The surface this binder covers is a patchwork of short helices, strands and loops, where aromatic side chains lie among glycines and charged groups. It belongs to a RES domain-containing protein from Verrucomicrobiota. All structures and outcomes here come from computation, not from experiment.

Target sequence: MISAWRIVQSHWAERAFDGEGARLYGGRWNPVGSPVVYLADTRALAALETLVHAEGSLRHVRYVRYEVSFAKQLVETADLSGVAEVMKGCMVSPRTQAVGTAWLARGSQPVLEVRSAIIPEEPNYLLNPRHPRFDRIKIGKAEPFAFDPRLK

Starting binder, 66 residues: VSEAIRLLFKYADNPEKYTPQEEKALYRFVSRQYDSVLRRIGDRALRRRFEKAYRKLQEEIPPYYF

Every edit is to the binder, and each candidate is compared with the template, the best design so far. The first template is the starting binder, which the model cannot place on the target with confidence.

## Candidate 1

Do proline 63 to phenylalanine and phenylalanine 66 to arginine make the binder hold the target better?

Prediction: No, it binds worse. The edits remove a rigid proline from the binder's tail loop and put a charge at its tip. Neither design has a reliable pose, so contacts cannot explain the decline.

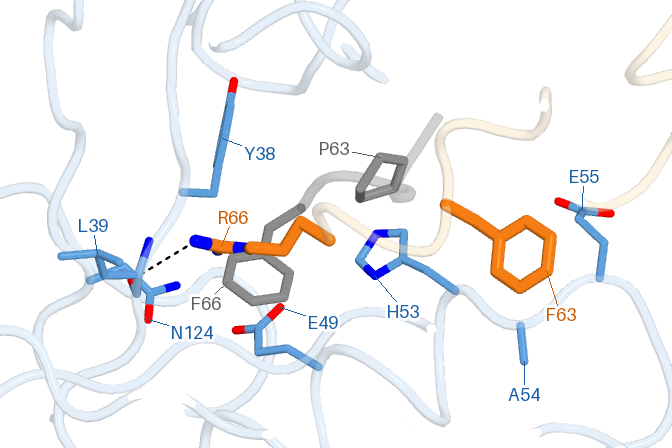
Phenylalanine 66 to arginine and proline 63 to phenylalanine near target Tyr38, Glu49 and His53, with old side chains gray, new ones orange and target residues blue. Throughout, dashed lines are the polar contacts of just the one model drawn; the text counts only contacts that most of the models share.

## Candidate 2

Do tyrosine 27 to glutamate, arginine 28 to isoleucine and tyrosine 64 to lysine help or hurt?

Prediction: They hurt. Helix 2 becomes more negative and the tail loses a ring, but the pose remains too uncertain to show which matters.

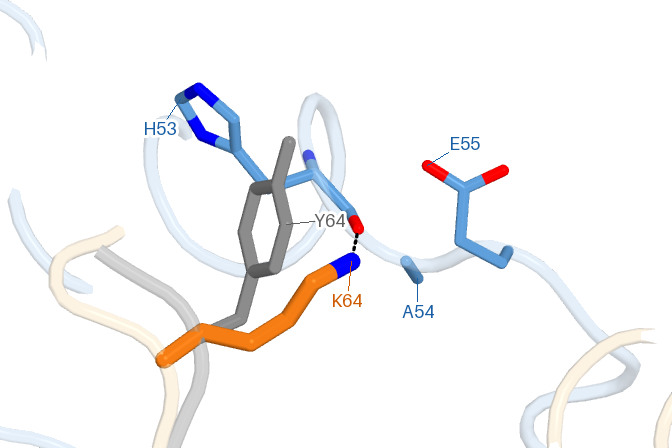
Tyrosine 64 to lysine, with target His53, Ala54 and Glu55.

## Candidate 3

How does affinity change with arginine 32 to glutamate, proline 63 to lysine and phenylalanine 66 to glutamine?

Prediction: It falls. A charge reverses on helix 2 and the tail turns more polar, again without a dependable pose to interpret.

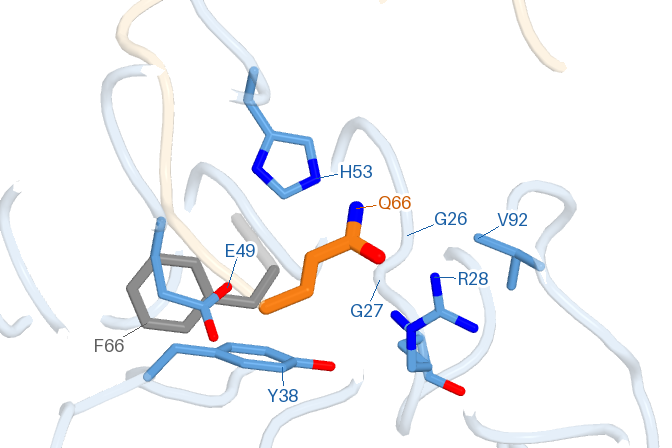
Phenylalanine 66 to glutamine, with target Arg28, Tyr38, Glu49 and His53.

## Candidate 4

Is the effect of lysine 24 to phenylalanine and tyrosine 65 to glycine positive, negative or null?

Prediction: Positive, and a confident pose appears. On helix 2, Phe24 rests against target Tyr25, while Gly65 only grazes target Tyr38 and His53. Ring packing may anchor the helix, and glycine may let the tail bend into place, though their shares cannot be separated. This becomes the template.

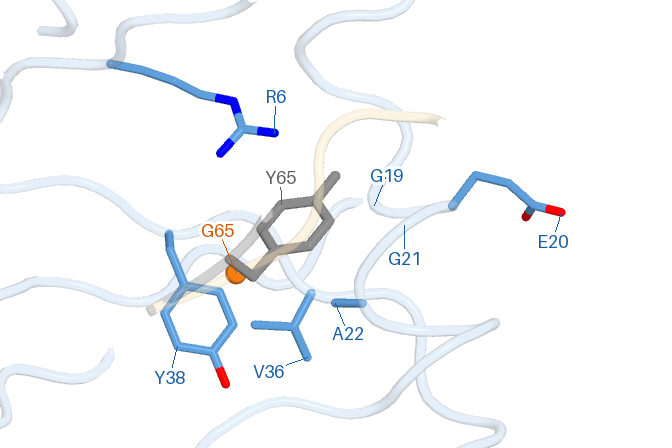
Tyrosine 65 to glycine, with target Gly21, Ala22 and Tyr38.

## Candidate 5

Do phenylalanine 24 to isoleucine and tyrosine 27 to glutamate cost any binding?

Prediction: Yes, a great deal, and the pose becomes uncertain. In the template, Phe24 meets target Tyr25 and Tyr27 lies against target Glu55. Isoleucine lacks a flat face, and glutamate would set one negative charge beside another; either could be responsible.

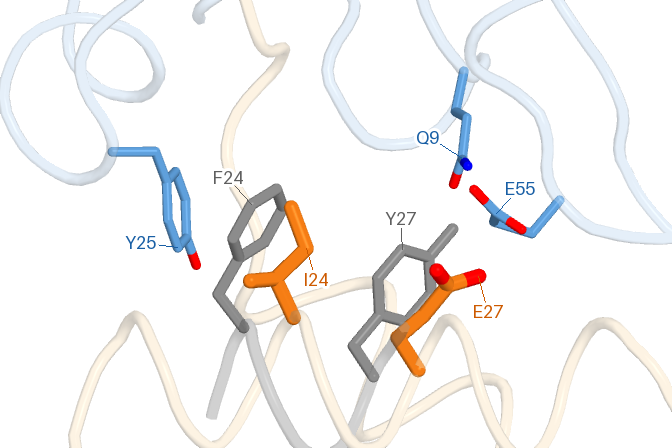
Phenylalanine 24 to isoleucine and tyrosine 27 to glutamate, with target Tyr25 and Glu55.

## Candidate 6

Do glutamate 59 to tyrosine and proline 63 to histidine improve binding?

Prediction: No, it is far worse, with no reliable placement. Template Glu59, on helix 3, touches target His11. Pro63 nestles against target Val8 and Trp12 and forms a backbone hydrogen bond with target Gly21. Proline's rigidity may support that fit, although the tyrosine could also interfere.

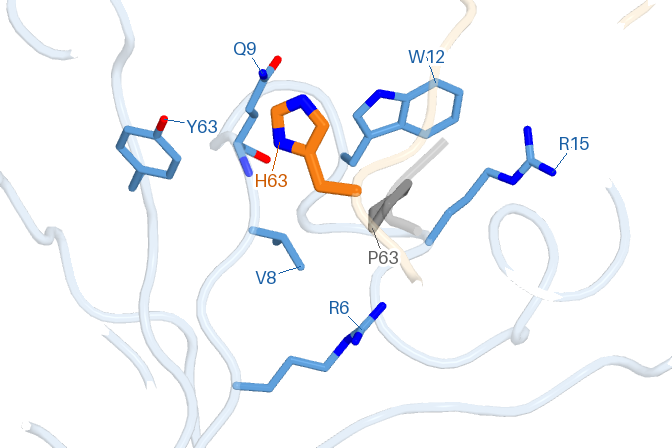
Proline 63 to histidine, laid onto the earlier design's pose, with target Val8, Gln9 and Trp12.

## Candidate 7

Do glutamate 59 to asparagine and glycine 65 to valine help or hurt?

Prediction: They hurt, and confidence in the pose is lost. Asparagine may be too short to reach target His11 as Glu59 does. Gly65 makes little contact, so valine might instead restrict the tail's backbone.

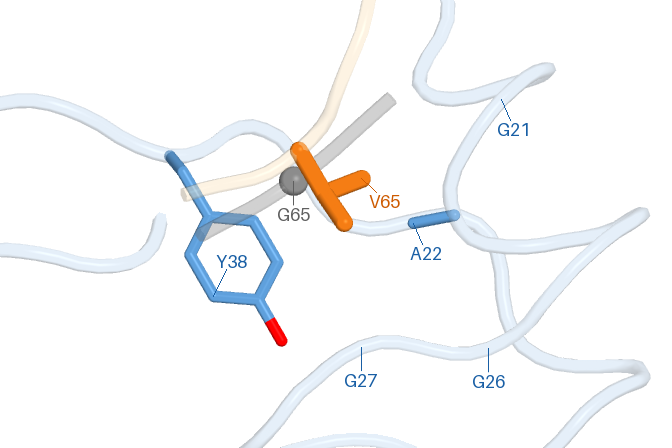
Glycine 65 to valine, with target Gly21, Ala22 and Tyr38.

## Candidate 8

What happens to affinity with proline 62 to glutamate and tyrosine 64 to phenylalanine?

Prediction: It falls sharply, leaving no trustworthy pose. Template Pro62 sits among target Trp12, Glu20, Gly21, Leu24 and Tyr25, an unpromising place for an acid. Tyr64 covers target Gly21 and hydrogen-bonds to the backbone of target His53, which phenylalanine's side chain cannot do.

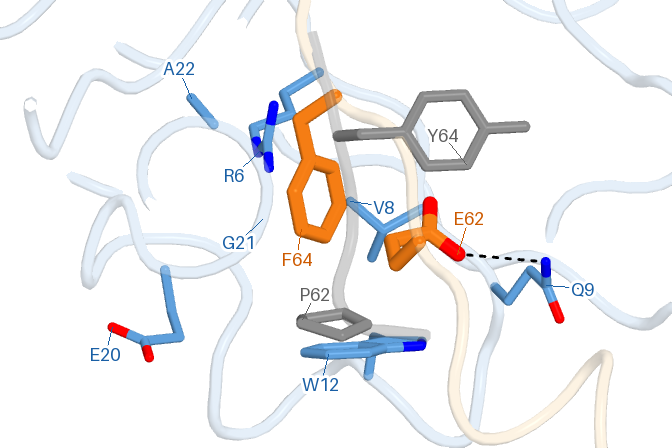
Proline 62 to glutamate and tyrosine 64 to phenylalanine, with target Trp12, Glu20 and Gly21.

## Candidate 9

Are serine 31 to arginine, proline 62 to tyrosine and phenylalanine 66 to arginine positive, negative or null together?

Prediction: Negative, and the placement is unclear. Ser31 lies against target Glu55, where arginine may be too bulky, and tyrosine gives up Pro62's compact shape. Phe66 occupies a pocket of target Tyr38, Leu39, Ala40, Glu49, His53 and Asn124, which may prefer a ring to a charge.

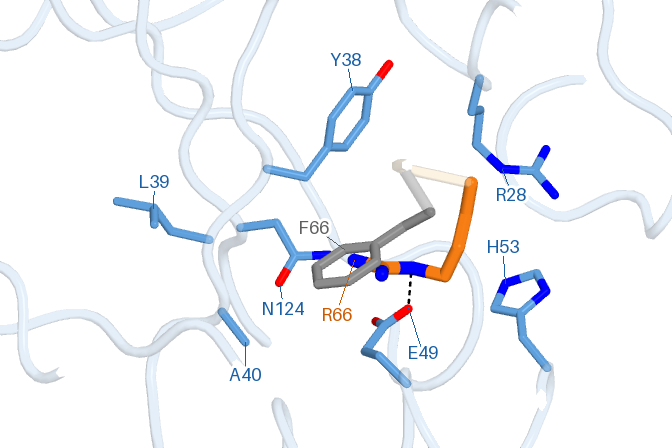
Phenylalanine 66 to arginine, with target Tyr38, Glu49, His53 and Asn124.

## Candidate 10

Do serine 31 to glycine and phenylalanine 66 to tryptophan cost any binding?

Prediction: No, they bring a large gain. Gly31 trades serine's contact with target Glu55 for a backbone hydrogen bond with target Gly56. Binder Tyr27 now bonds to the backbone of target Glu55, while binder Tyr34 and Tyr54 reach target Ser57 and Gly56, respectively. Trp66 occupies much the same pocket as phenylalanine. A closer helix and a broader ring may both contribute. This becomes the template.

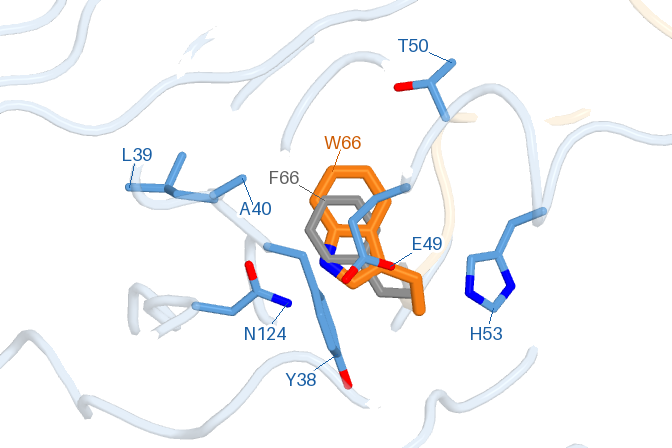
Phenylalanine 66 to tryptophan, with target Tyr38, Leu39, Ala40, Glu49 and His53.

## Candidate 11

Do serine 36 to alanine and tyrosine 54 to phenylalanine strengthen binding?

Prediction: No, it stays about the same, and the template stands. Position 36 has no lasting target contact either way. On helix 3, Phe54 still covers target Gly56 and also meets target Glu55, suggesting that the hydroxyl is dispensable.

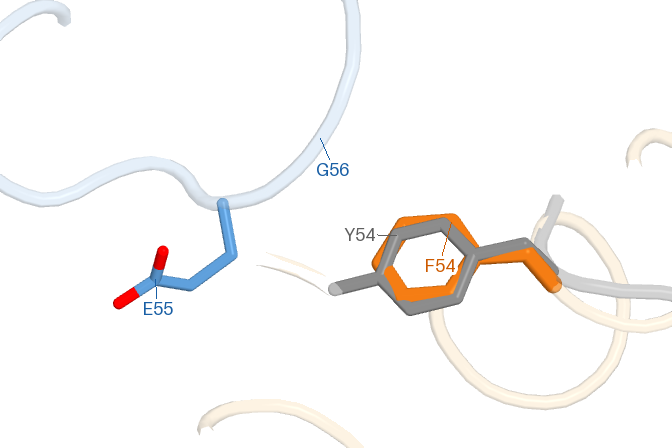
Tyrosine 54 to phenylalanine, with target Glu55 and Gly56.

## Candidate 12

Do phenylalanine 24 to lysine and tryptophan 66 to glutamine help or hurt?

Prediction: They hurt badly, and the model can no longer settle on a pose. Flexible polar side chains replace the rings against target Tyr25 and in the pocket by target Tyr38, probably sacrificing packing at one or both sites.

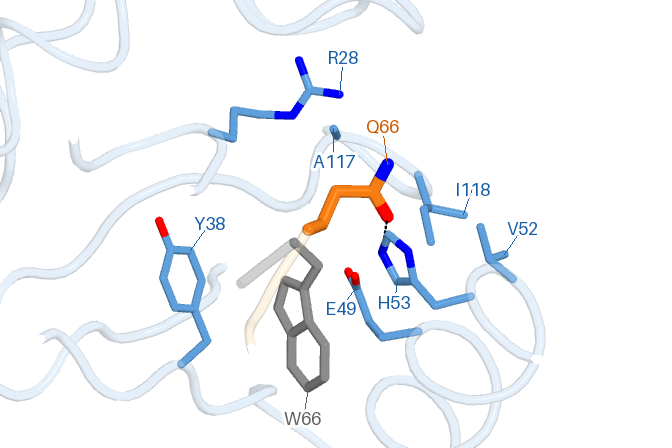
Tryptophan 66 to glutamine, with target Tyr38, Glu49 and His53.

## Candidate 13

How does affinity respond to tyrosine 54 to asparagine, arginine 55 to asparagine and tyrosine 64 to isoleucine?

Prediction: It drops steeply. Asn54 loses target Gly56, and Asn55 loses a faint contact with target His60. Ile64 merely brushes target Gly21, Tyr25 and His53, without tyrosine's hydrogen bond. Binder Tyr27 and Arg32 also lose their bonds to target Glu55, suggesting that the loosening spreads to helix 2.

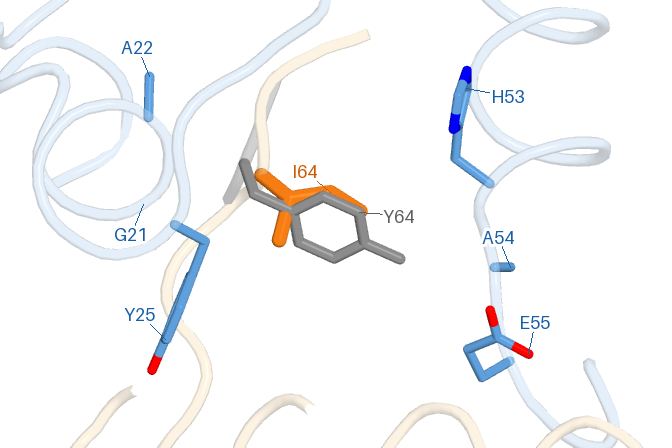
Tyrosine 64 to isoleucine, with target Gly21, Tyr25 and His53.

## Candidate 14

Is the effect of glutamine 21 to aspartate, arginine 32 to methionine and tyrosine 54 to glutamate positive, negative or null?

Prediction: Negative. Asp21 lacks glutamine's hydrogen bond to the backbone of target Leu24. Neutral Met32 cannot keep the salt bridge with target Glu55, and Glu54 only skims the loop that tyrosine lay against. More negative charge near target Glu55 is plausibly unwelcome.

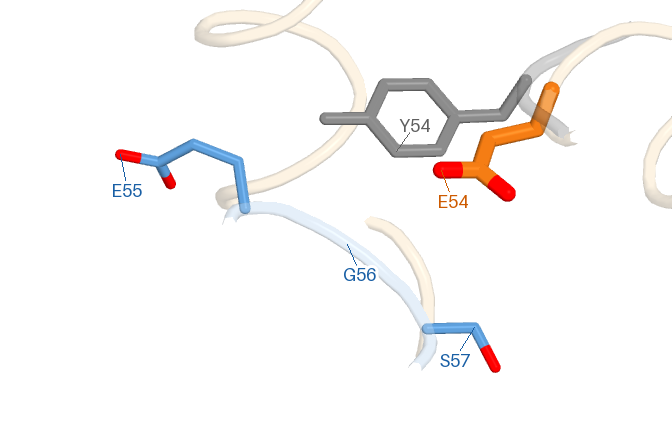
Tyrosine 54 to glutamate, with target Glu55, Gly56 and Ser57.

## Candidate 15

Do isoleucine 5 to threonine, arginine 28 to lysine and glutamate 59 to glutamine cost any binding?

Prediction: No, binding improves. Lys28 keeps arginine's contact with target Glu55 and adds a salt bridge. Gln59 preserves the backbone bonds to target His11 and Trp12, and binder Gln58 gains one to target Gln9. Position 5, on helix 1, stays off the interface. The salt bridge is a plausible but unisolated cause. This becomes the template.

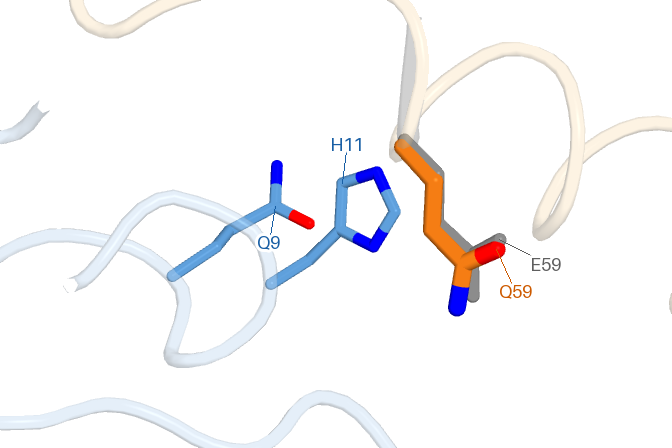
Glutamate 59 to glutamine, with target Gln9 and His11.

## Candidate 16

Do tyrosine 34 to glutamate and glutamate 60 to aspartate tighten binding?

Prediction: No, it hardly changes, and the template stays. On helix 2, Glu34 exchanges packing on target Gly56 and Ser57 for a hydrogen bond to the latter's backbone. Binder Gly31 and Tyr54 lose target Gly56, perhaps cancelling any benefit. Either acid at position 60 just grazes target Trp12.

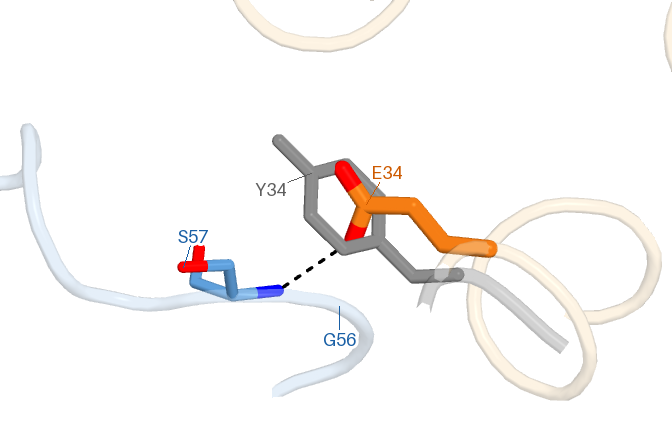
Tyrosine 34 to glutamate, with target Gly56 and Ser57.

## Candidate 17

Do tyrosine 34 to glutamate and arginine 55 to leucine help or hurt?

Prediction: Neither, so the template is kept. Glu34 again bonds to target Ser57, this time retaining the packing, and Leu55 meets target His60 more fully than arginine does. Binder Gly31 and Tyr54 again lose target Gly56, so the changes seem to balance.

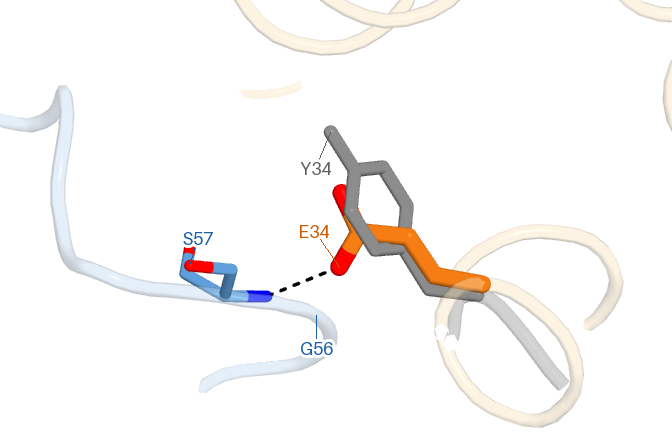
Tyrosine 34 to glutamate, with target Gly56 and Ser57.

## Candidate 18

What do phenylalanine 24 to methionine and tyrosine 34 to leucine do to affinity?

Prediction: It falls. Met24 still touches target Tyr25, but without a ring. Leu34 keeps target Gly56 and loses Ser57, with no hydrogen bond in return. Binder Lys28's salt bridge and Gly31's backbone bond also vanish, suggesting a less well seated helix.

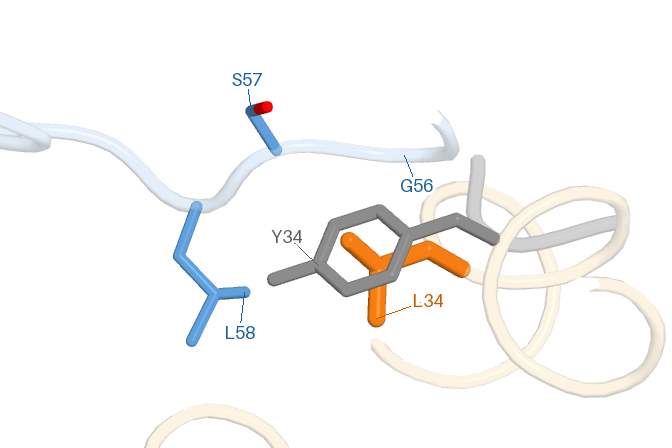
Tyrosine 34 to leucine, with target Gly56, Ser57 and Leu58.

## What this target wants

The best design is candidate 15, which carries the edits of candidates 4 and 10 along with its own. It has a confident modelled interface and is predicted to bind far better than the start.

Final binder: VSEATRLLFKYADNPEKYTPQEEFALYKFVGRQYDSVLRRIGDRALRRRFEKAYRKLQQEIPPYGW

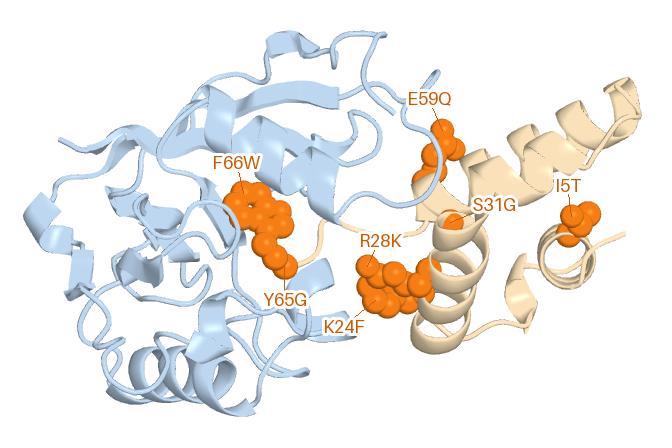
The final complex, with the target pale blue, the binder pale orange and side chains that differ from the start as orange spheres.

Since edits always come in groups, preferences at single positions are inferences. On the binder's helix 2, the predictions favor Phe24 against target Tyr25. Around target Glu55 they favor Tyr27 and positive side chains, Lys28 and Arg32, with tiny Gly31 allowing a backbone bond to target Gly56. Position 34 accepts tyrosine or glutamate.

On helix 3, they favor an aromatic ring at position 54 over target Gly56, with Gln58 and Gln59 bonding along the target's stretch from Gln9 to Trp12. In the tail, they favor Pro62 and Pro63 against target Trp12, Tyr64 bonded to target His53, a flexible Gly65, and Trp66 in the pocket beside target Tyr38.

The predictions argue against acids at binder positions 27, 32 and 54, against replacing either tail proline, and against giving up the rings at positions 24, 54, 64 and 66.